# Mutations in a nanobody against an archaeal Rieske domain-containing protein

Target, a Rieske domain-containing protein from Archaea: MSQERATGPQEIKVAEPNEIMDGGSKIIQVQGRNIALFRVKDQYFAISNNCLHRGGPLGEGEVRNYEVTCPWHGWKYNLLDGSFSLIPTLKVKTYPVKVEPEGIFIEA

Starting nanobody, numbered sequentially along the chain: EVQLVESGGGLVQAGGSLRLFCAASGFTIDYPLMAWLRQAPGKRREWVALIFDDGRINYADSVKDRFTISRDNAKNTVSLQMNSLKPEDTAIYFCARISPYNKMLWGQGTQVTVSS

Backbone model:
């Protein structure tokens, strides 16, 4: 019996405090998932790193007005809810983020 | 000229089927995400089905298992087979191409009316 399956989603530390500059991002691997973590005006957002188009790395994209632009073909996603700007009901997965004194955590 | 022309709409009884077609002309080679969207009276345009250039397909939950999108690159067409139609499927259906940098091309649409 695996103990990692005891209860609910787990909080996983993904960054040190202030490791990510304002407007910056970090691409992380969590349980085999490729996740992009963004910091905007002291808020943190975590979304799947894989653009819906062809898997482009969203964590390398430019962020403006809480939107990230995929660097490969310019698809834009809302960081709050993961929605694709042209068809907002189509979304990349998002992950809740908690900011603690000891670091930045996501629920995966 | 670049355009998309939808056809195949009409009046059908609930439980019936329709097949929509989308003919594309004037296309330059691109990274097309092709989609069907629909707009019911008084509602926002919503996503119905998407097909990627690599053949991956996504459907809105409300049409999953009832609708089938397909693409014929040789004929430059996309189609939507709609089975088990319901009155709530009544809408104008649009074919769309999604291009890089948030550019969308779509046609004039075709009306589908499902009577109860």
């Amino acid at each position: 019996m695996s103990q990692e399956r005891a209860t609910g989603p787990q909080e996983i530390k993904v960054a040190e405090p202030n490791e990510i500059m304002d407007g910056g991002s970090k691409i992380i691997q969590v349980q085999g998932r490729n996740i992009a973590l963004f910091r905007v005006k002291d808020q943190y957002f975590a979304i799947s790193n894989n653009c819906l188009h062809r898997g482009g790395p969203l964590g390398e994209g430019e962020v403006r007005n809480y939107e990230v632009t995929c660097p490969w073909h310019g698809w834009k996603y809302n960081l709050l809810d993961g929605s694709f700007s042209l068809i907002p009901t189509l979304k990349v997965k998002t992950y809740p983020v908690k900011v603690e004194p000891e670091g930045i955590f996501i629920e995966a | 000229e670049v355009q998309l022309v939808e056809s195949g709409g009409g009046l059908v009884q609930a439980g019936g089927s329709l097949r929509l077609f989308c003919a594309a002309s004037g296309f330059t080679i691109d990274y097309p995400l092709m989609a069907w969207l629909r707009q019911a009276p008084g509602k926002r345009r919503e996503w119905v089905a998407l097909i990627f250039d690599d053949g991956r397909i996504n459907y809105a939950d409300s049409v999953k298992d009832r609708f089938t999108i397909s693409r014929d690159n040789a004929k430059n067409t996309v189609s939507l087979q709609m089975n088990s139609l319901k009155p709530e499927d009544t809408a104008i259906y649009f074919c769309a191409r999604i291009s890089p940098y948030n550019k969308m091309l779509w046609g004039q649409g075709t009306q589908v009316t499902v009577s109860s």

All structures and effects described here are computational predictions for the binding interface, not measurements.

## Asparagine in place of Tyr31, leucine in place of Asp53, histidine in place of Tyr101

In the nanobody, Tyr31 (CDR1) grazes target His73, and Asp53 (CDR2) forms a salt bridge with target Arg54. Tyr101 (CDR3) rests against target His73 and Gly74, with a backbone-to-backbone hydrogen bond to His73.

The model says these mutations weaken the interface, so the starting design remains the running best. The mutant has no reliable pose. Leucine cannot pair with arginine's charge, which is one plausible cost.

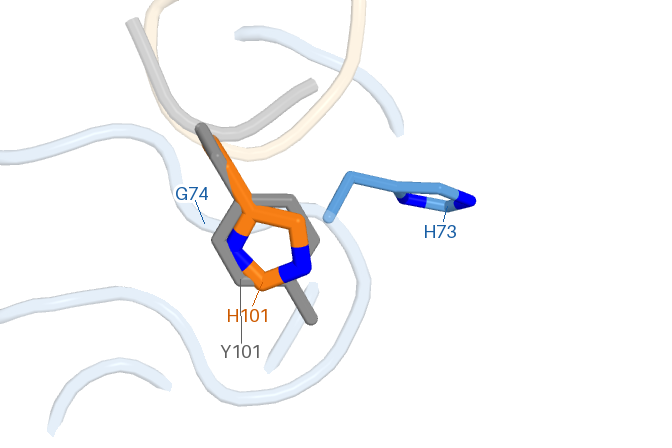
Histidine in place of Tyr101 near target His73 and Gly74, with the old side chain gray, the new one orange and target residues blue. Each close-up shows one of several predicted models, with close polar atoms joined by dashes; the description keeps to bonds found in a majority of the models.

## Leucine in place of Phe52, phenylalanine in place of Ile98, leucine in place of Pro100

Phe52 (CDR2) brushes target Leu52 and His53. In CDR3, Ile98 lightly touches target Leu86 and Ile87, while Pro100 lies against target His73.

Benchmarked against the running best, this variant ranks lower for predicted binding and is dropped. Its placement is uncertain. All three positions stay nonpolar, so shape may be the problem.

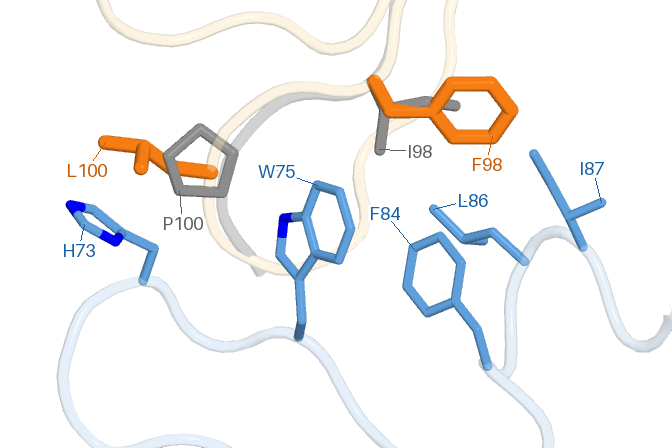
Phenylalanine in place of Ile98 and leucine in place of Pro100, with target His73, Trp75, Phe84, Leu86 and Ile87.

## Aspartate in place of Pro100, serine in place of Tyr101, alanine in place of Asn102

Pro100 and Tyr101 both contact target His73, and Tyr101 also meets target Gly74. Asn102, next along CDR3, lies against target Lys76 and Leu86 and hydrogen-bonds to target Ser85.

Predicted binding is enhanced in this mutant, which becomes the running best. Asp100 forms a salt bridge with target Arg54, hydrogen-bonds to target His53, makes a backbone hydrogen bond to target Trp75, and packs against target His53 and His73. Ser101 only skims His73, Ala102 rests on Trp75, and framework Trp47 gains a hydrogen bond to target Thr89. The carboxylate probably suits this basic, polar patch, although the three mutations share the credit.

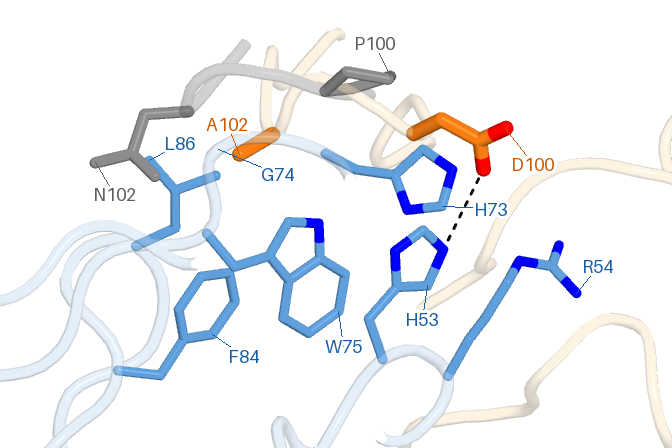
Alanine in place of Asn102 and aspartate in place of Pro100, with target residues including His53, Arg54, His73 and Trp75.

## Methionine in place of Asp53, threonine in place of Asp100

Both nanobody aspartates pair with target Arg54, and Asp100 also engages target His53, His73 and Trp75.

Set against the running best, this variant is predicted to be a much weaker binder and is discarded. No dependable pose emerges, perhaps because Arg54 loses both acidic partners.

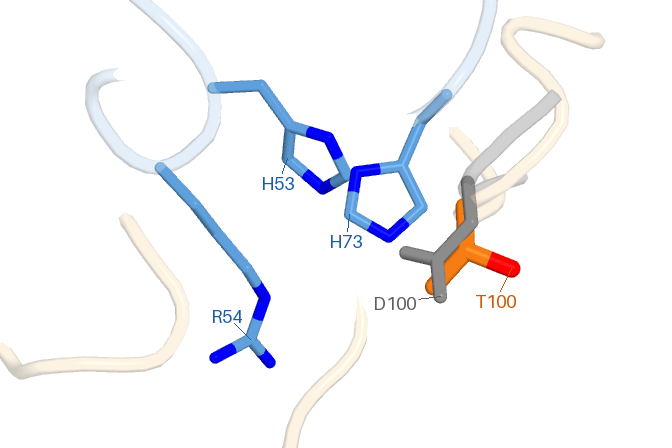
Threonine in place of Asp100, with target His53, Arg54 and His73.

## Leucine in place of Phe52, alanine in place of Asp100

Phe52 makes glancing contact with target Leu52, His53 and Trp75. Asp100 holds its polar network around target His53 and Arg54.

The model says these mutations greatly weaken the interface, and the running best stands. The binding position is unresolved. Alanine offers neither charge nor side-chain hydrogen bonds, and losing the aromatic ring may add to the cost.

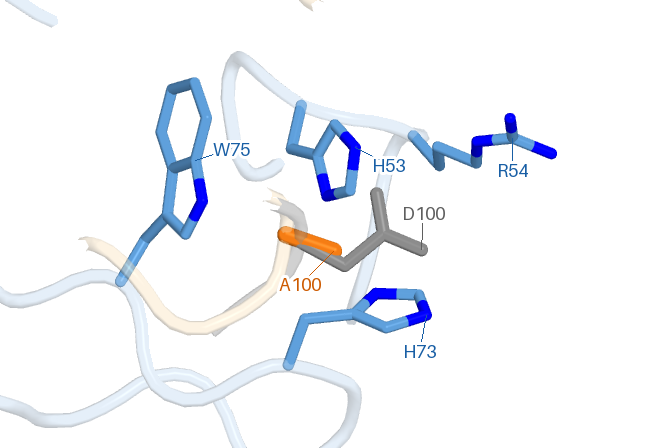
Alanine in place of Asp100, with target His53, Arg54, His73 and Trp75.

## Asparagine in place of Tyr31, glutamine in place of Phe52, glutamate in place of Asp100

Tyr31 now grazes target Arg54, the salt-bridge partner of Asp100, and Phe52 skims target Leu52, His53 and Trp75.

This variant ranks far below the running best for predicted binding and is set aside. It cannot be placed reliably. Glutamate keeps the charge but reaches one carbon farther, so length may matter, though the two lost aromatic rings could equally be responsible.

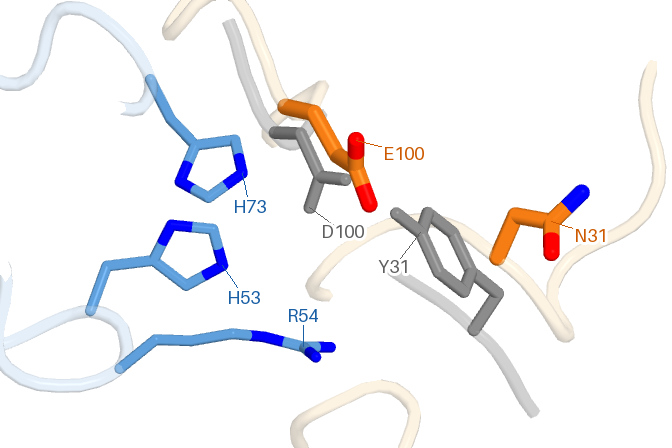
Glutamate in place of Asp100 and asparagine in place of Tyr31, with target His53, Arg54 and His73.

## Isoleucine in place of Phe52, alanine in place of Asp53

These CDR2 neighbors supply light contact with target Leu52, His53 and Trp75 (Phe52) and a salt bridge to target Arg54 (Asp53).

Predicted binding is sharply diminished, and the mutant is dropped. Its pose is uncertain even though Asp100 is retained, suggesting that CDR2 needs its ring, its charge or both.

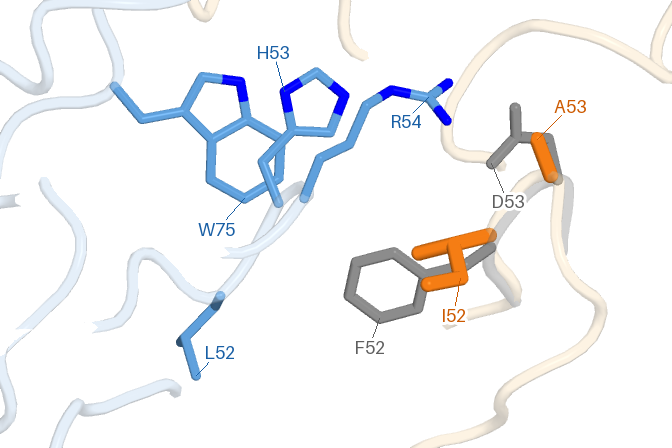
Isoleucine in place of Phe52 and alanine in place of Asp53, laid onto the earlier design's pose with target Leu52, His53, Arg54 and Trp75.

## Isoleucine in place of Leu33, leucine in place of Met104

Leu33 (CDR1) sits against target Trp75, and Met104 (CDR3) against target Leu86 and Ile87.

This variant is predicted to be a stronger binder than the running best, and both mutations are carried forward. Ile33 keeps the Trp75 contact, while Leu104 touches only Leu86. Elsewhere, nanobody Asn58 takes over from Leu50 on target Leu90, and Ala102 reaches target Phe84. These conservative swaps may refine the hydrophobic fit, but the contacts give no clear explanation.

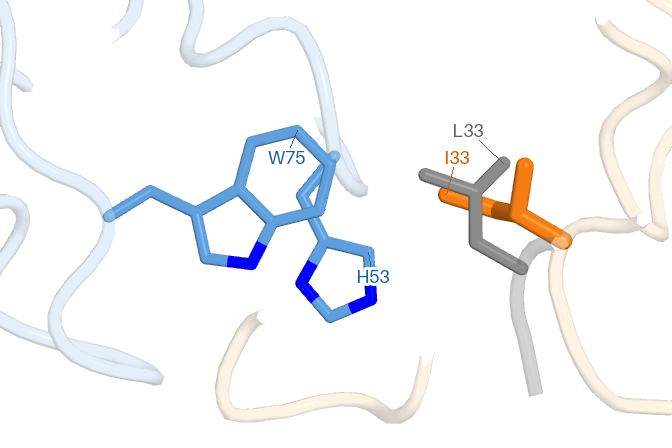
Isoleucine in place of Leu33, with target His53 and Trp75.

## Tryptophan in place of Tyr31, tyrosine in place of Phe52

Tyr31 only brushes target Arg54, as Phe52 does target Leu52 and His53.

The model says these mutations weaken the interface, so neither is kept. Trp31 remains marginal. Tyr52 packs against target Leu52 and His53 and hydrogen-bonds to the Leu52 backbone, while the framework gains contacts with target Ile87 and Thr89. However, nanobody Arg56 loses its own bond to that backbone, Asn58 leaves target Leu90, and Asp100 leaves target His73. The new hydroxyl may displace an existing interaction instead of adding one.

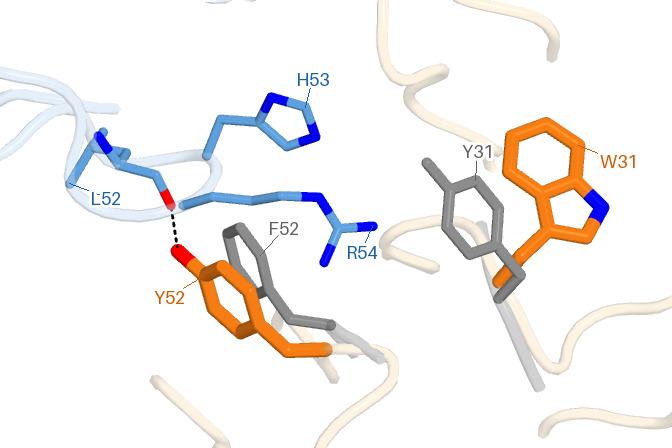
Tyrosine in place of Phe52 and tryptophan in place of Tyr31, with target Leu52, His53 and Arg54.

## Asparagine in place of Ile98, isoleucine in place of Asp100

Ile98 lies against target Leu86, while Asp100 bonds with target His53, Arg54 and Trp75.

Compared with the running best, this variant ranks far lower for predicted binding and is discarded. No trustworthy pose results. Both mutations seem mismatched, putting an amide by a hydrophobic surface and a hydrocarbon by a charged one.

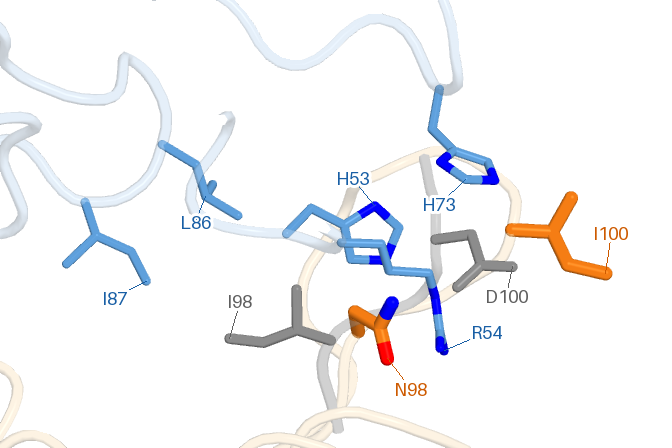
Isoleucine in place of Asp100 and asparagine in place of Ile98, laid onto the earlier design's pose with target His53, Arg54, His73, Leu86 and Ile87.

## Lysine in place of Asp53, arginine in place of Leu104

Asp53 pairs with target Arg54, and Leu104 rests on target Leu86.

Predicted binding is greatly diminished in this mutant, leaving the running best unchanged. The complex is unresolved. Lysine would be expected to repel Arg54, and arginine brings a charge to a nonpolar contact.

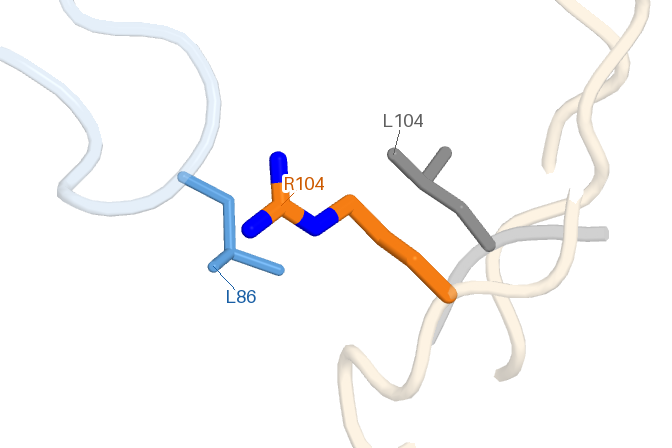
Arginine in place of Leu104, beside target Leu86.

## Tyrosine in place of Asn58, glutamate in place of Lys103

Asn58 (CDR2) touches target Leu90, whereas Lys103 (CDR3) has no consistent target contact.

Set against the running best, this variant is predicted to be a stronger binder and replaces it. Tyr58 lies on Leu90, and nanobody Leu50 gains contact with target Ile87. An aromatic ring probably covers leucine better than a small amide does. Glu103 makes no lasting contact, but an indirect effect of its charge cannot be excluded.

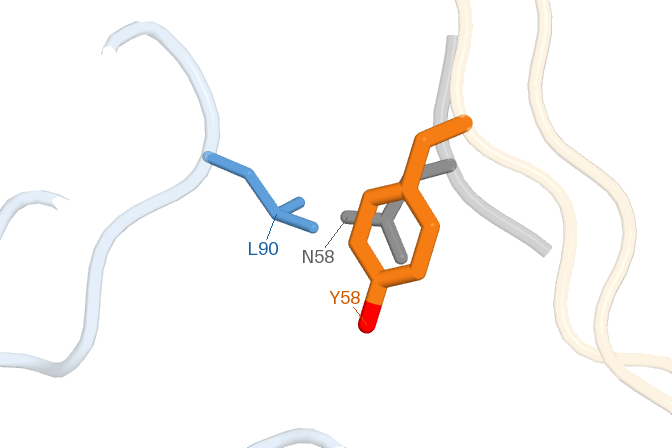
Tyrosine in place of Asn58, beside target Leu90.

## Leucine in place of Tyr58, glutamate in place of Ala102

Tyr58 covers target Leu90, and Ala102 sits against target Trp75 and Phe84.

The model says these mutations greatly weaken the interface, and they are dropped. Leu58 makes no steady contact. Glu102 leaves the aromatic pair for target Lys76 and Leu86, forming a salt bridge with Lys76. Some packing appears elsewhere, but Asp100 loses its hydrogen bond to target His53, and nanobody Tyr31 and Leu50 also lose contacts. The new salt bridge apparently cannot repay these losses.

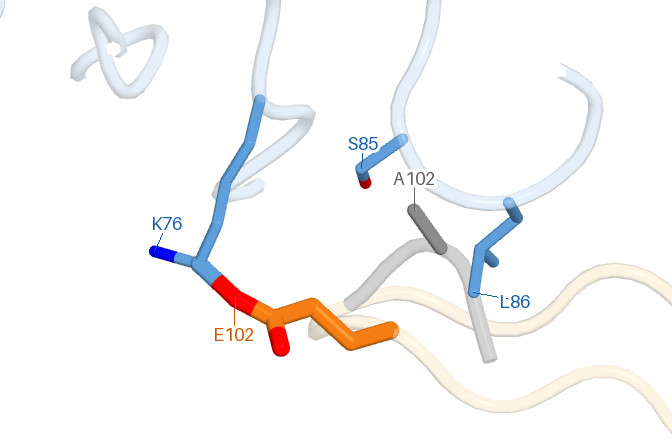
Glutamate in place of Ala102, with the old binder laid onto the new pose beside target Lys76, Ser85 and Leu86.

## Valine in place of Phe52, asparagine in place of Ser101

Phe52 now packs against target Trp75, while Ser101 only grazes target His73 and Trp75.

Benchmarked against the running best, this variant ranks far lower for predicted binding and is not kept. Its placement is unreliable. Valine may be too short to reach Trp75, though Asn101 could also contribute.

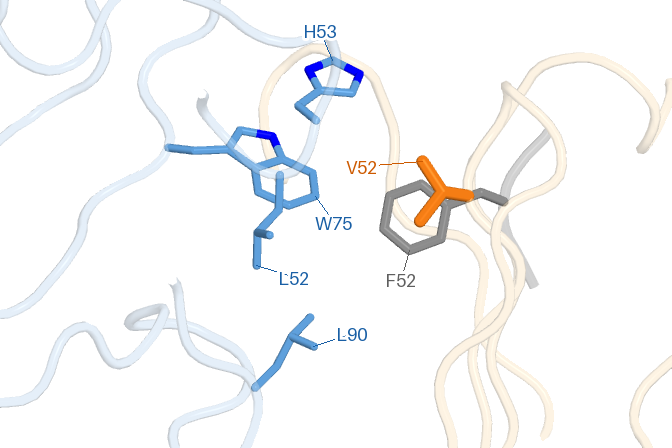
Valine in place of Phe52, with target Leu52, His53, Trp75 and Leu90.

## Serine in place of Ile29, valine in place of Ile98

Ile29 (CDR1) has no stable target contact, and Ile98 rests on target Leu86.

Predicted binding is enhanced, and this mutant becomes the running best. Ser29 also stays off the target, but Val98 meets target Trp75 and Phe84. In CDR1, Pro32 gains target His53 and Trp75, and Ile33 gains target Ile87. Nanobody Tyr31, Arg56 and Asp100 lose contacts with target Arg54, the His53 backbone and His73, respectively. The smaller valine may let the loops settle around Trp75, although Ser29 could be reshaping CDR1.

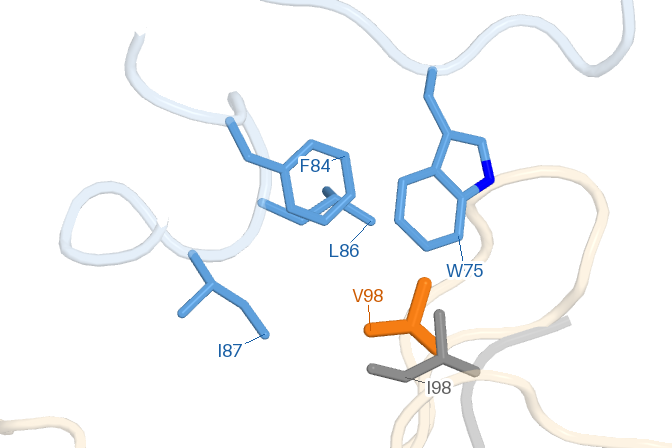
Valine in place of Ile98, with target Trp75, Phe84, Leu86 and Ile87.

## Serine in place of Phe52, phenylalanine in place of Tyr58

Phe52 now spans target Leu52, Trp75 and Leu90, and Tyr58 also covers Leu90.

This variant is predicted to be a much weaker binder than the running best and is discarded. It has no reliable pose. Position 58 keeps its ring, so the small, polar serine facing three hydrophobic residues is the likelier cause.

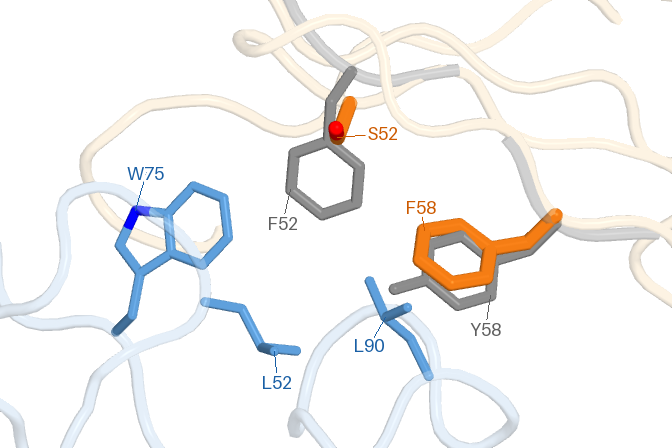
Serine in place of Phe52 and phenylalanine in place of Tyr58, laid onto the earlier design's pose with target Leu52, Trp75 and Leu90.

## Proline in place of Leu50

Leu50 (CDR2) lies against target Ile87 and Leu90.

The model says this mutation strengthens the interface, giving a new running best. Pro50 keeps only the Leu90 contact, and nanobody Val98 picks up Ile87. As the sole mutation, proline earns the credit, perhaps because its compact ring makes room for Ile87 or restrains the backbone.

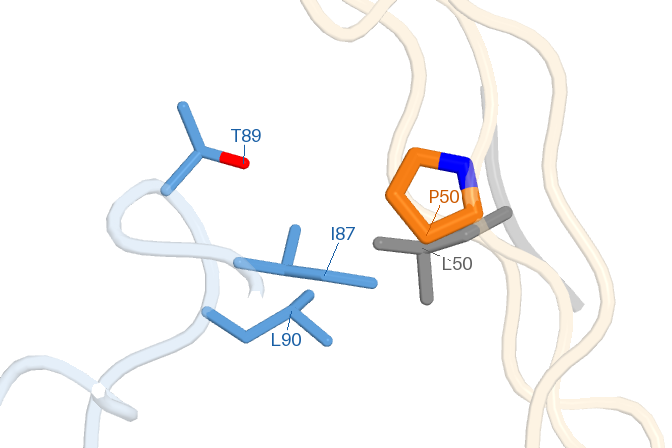
Proline in place of Leu50, with target Ile87, Thr89 and Leu90.

## Asparagine in place of Ala102, methionine in place of Leu104

Ala102 rests on target Trp75, and Leu104 on target Leu86. Both mutations restore starting residues.

Against the running best, this variant ranks lower for predicted binding and is dropped. Asn102 hydrogen-bonds to the backbone of target Gly74 and touches target Gly74, Trp75 and Leu86, while Met104 adds target Ile87. These added contacts do not explain the decline, though partly burying a polar amide may carry a cost.

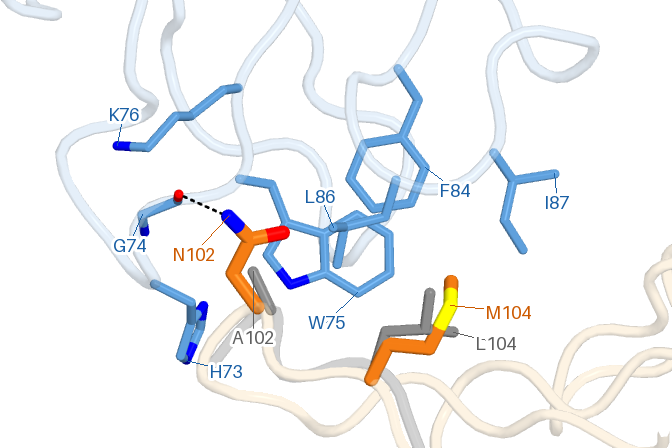
Asparagine in place of Ala102 and methionine in place of Leu104, with target residues including Gly74, Trp75, Leu86 and Ile87.

## The final design and what the target favors

The best design overall carries Ser29, Ile33, Pro50, Tyr58, Val98, Asp100, Ser101, Ala102, Glu103 and Leu104. Its modelled interface is confident, and its predicted binding ranks far above that of the start.

Final nanobody: EVQLVESGGGLVQAGGSLRLFCAASGFTSDYPIMAWLRQAPGKRREWVAPIFDDGRIYYADSVKDRFTISRDNAKNTVSLQMNSLKPEDTAIYFCARVSDSAELLWGQGTQVTVSS

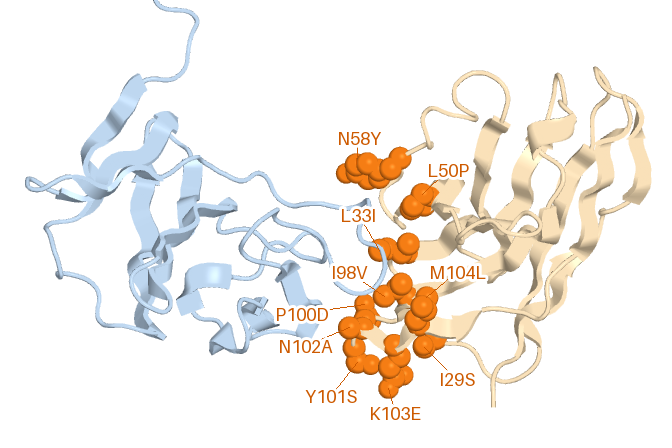
The final complex, with the target pale blue, the binder pale orange and side chains that differ from the start as orange spheres.

The predictions favor a binder that serves two kinds of surface. At the target's polar patch, nanobody Asp53 and Asp100 pair with Arg54, Asp100 hydrogen-bonds to His53, and Arg56 bonds to the backbone of target Leu52.

On the hydrophobic surface formed by target Trp75, Phe84, Leu86, Ile87 and Leu90, they favor compact nonpolar side chains: Pro32, Ile33, Pro50, Val98, Ala102 and Leu104. Aromatic residues complete the cover, with Trp47 on target Ile87, Tyr58 on target Leu90, and Phe52 across target Leu52, Trp75 and Leu90.

The predictions disfavor replacing either aspartate or Phe52, and putting polar or charged side chains at nanobody positions 98, 102 and 104, even where a new hydrogen bond or salt bridge forms. Because those mutations always came with others, these preferences are inferred from the overall pattern.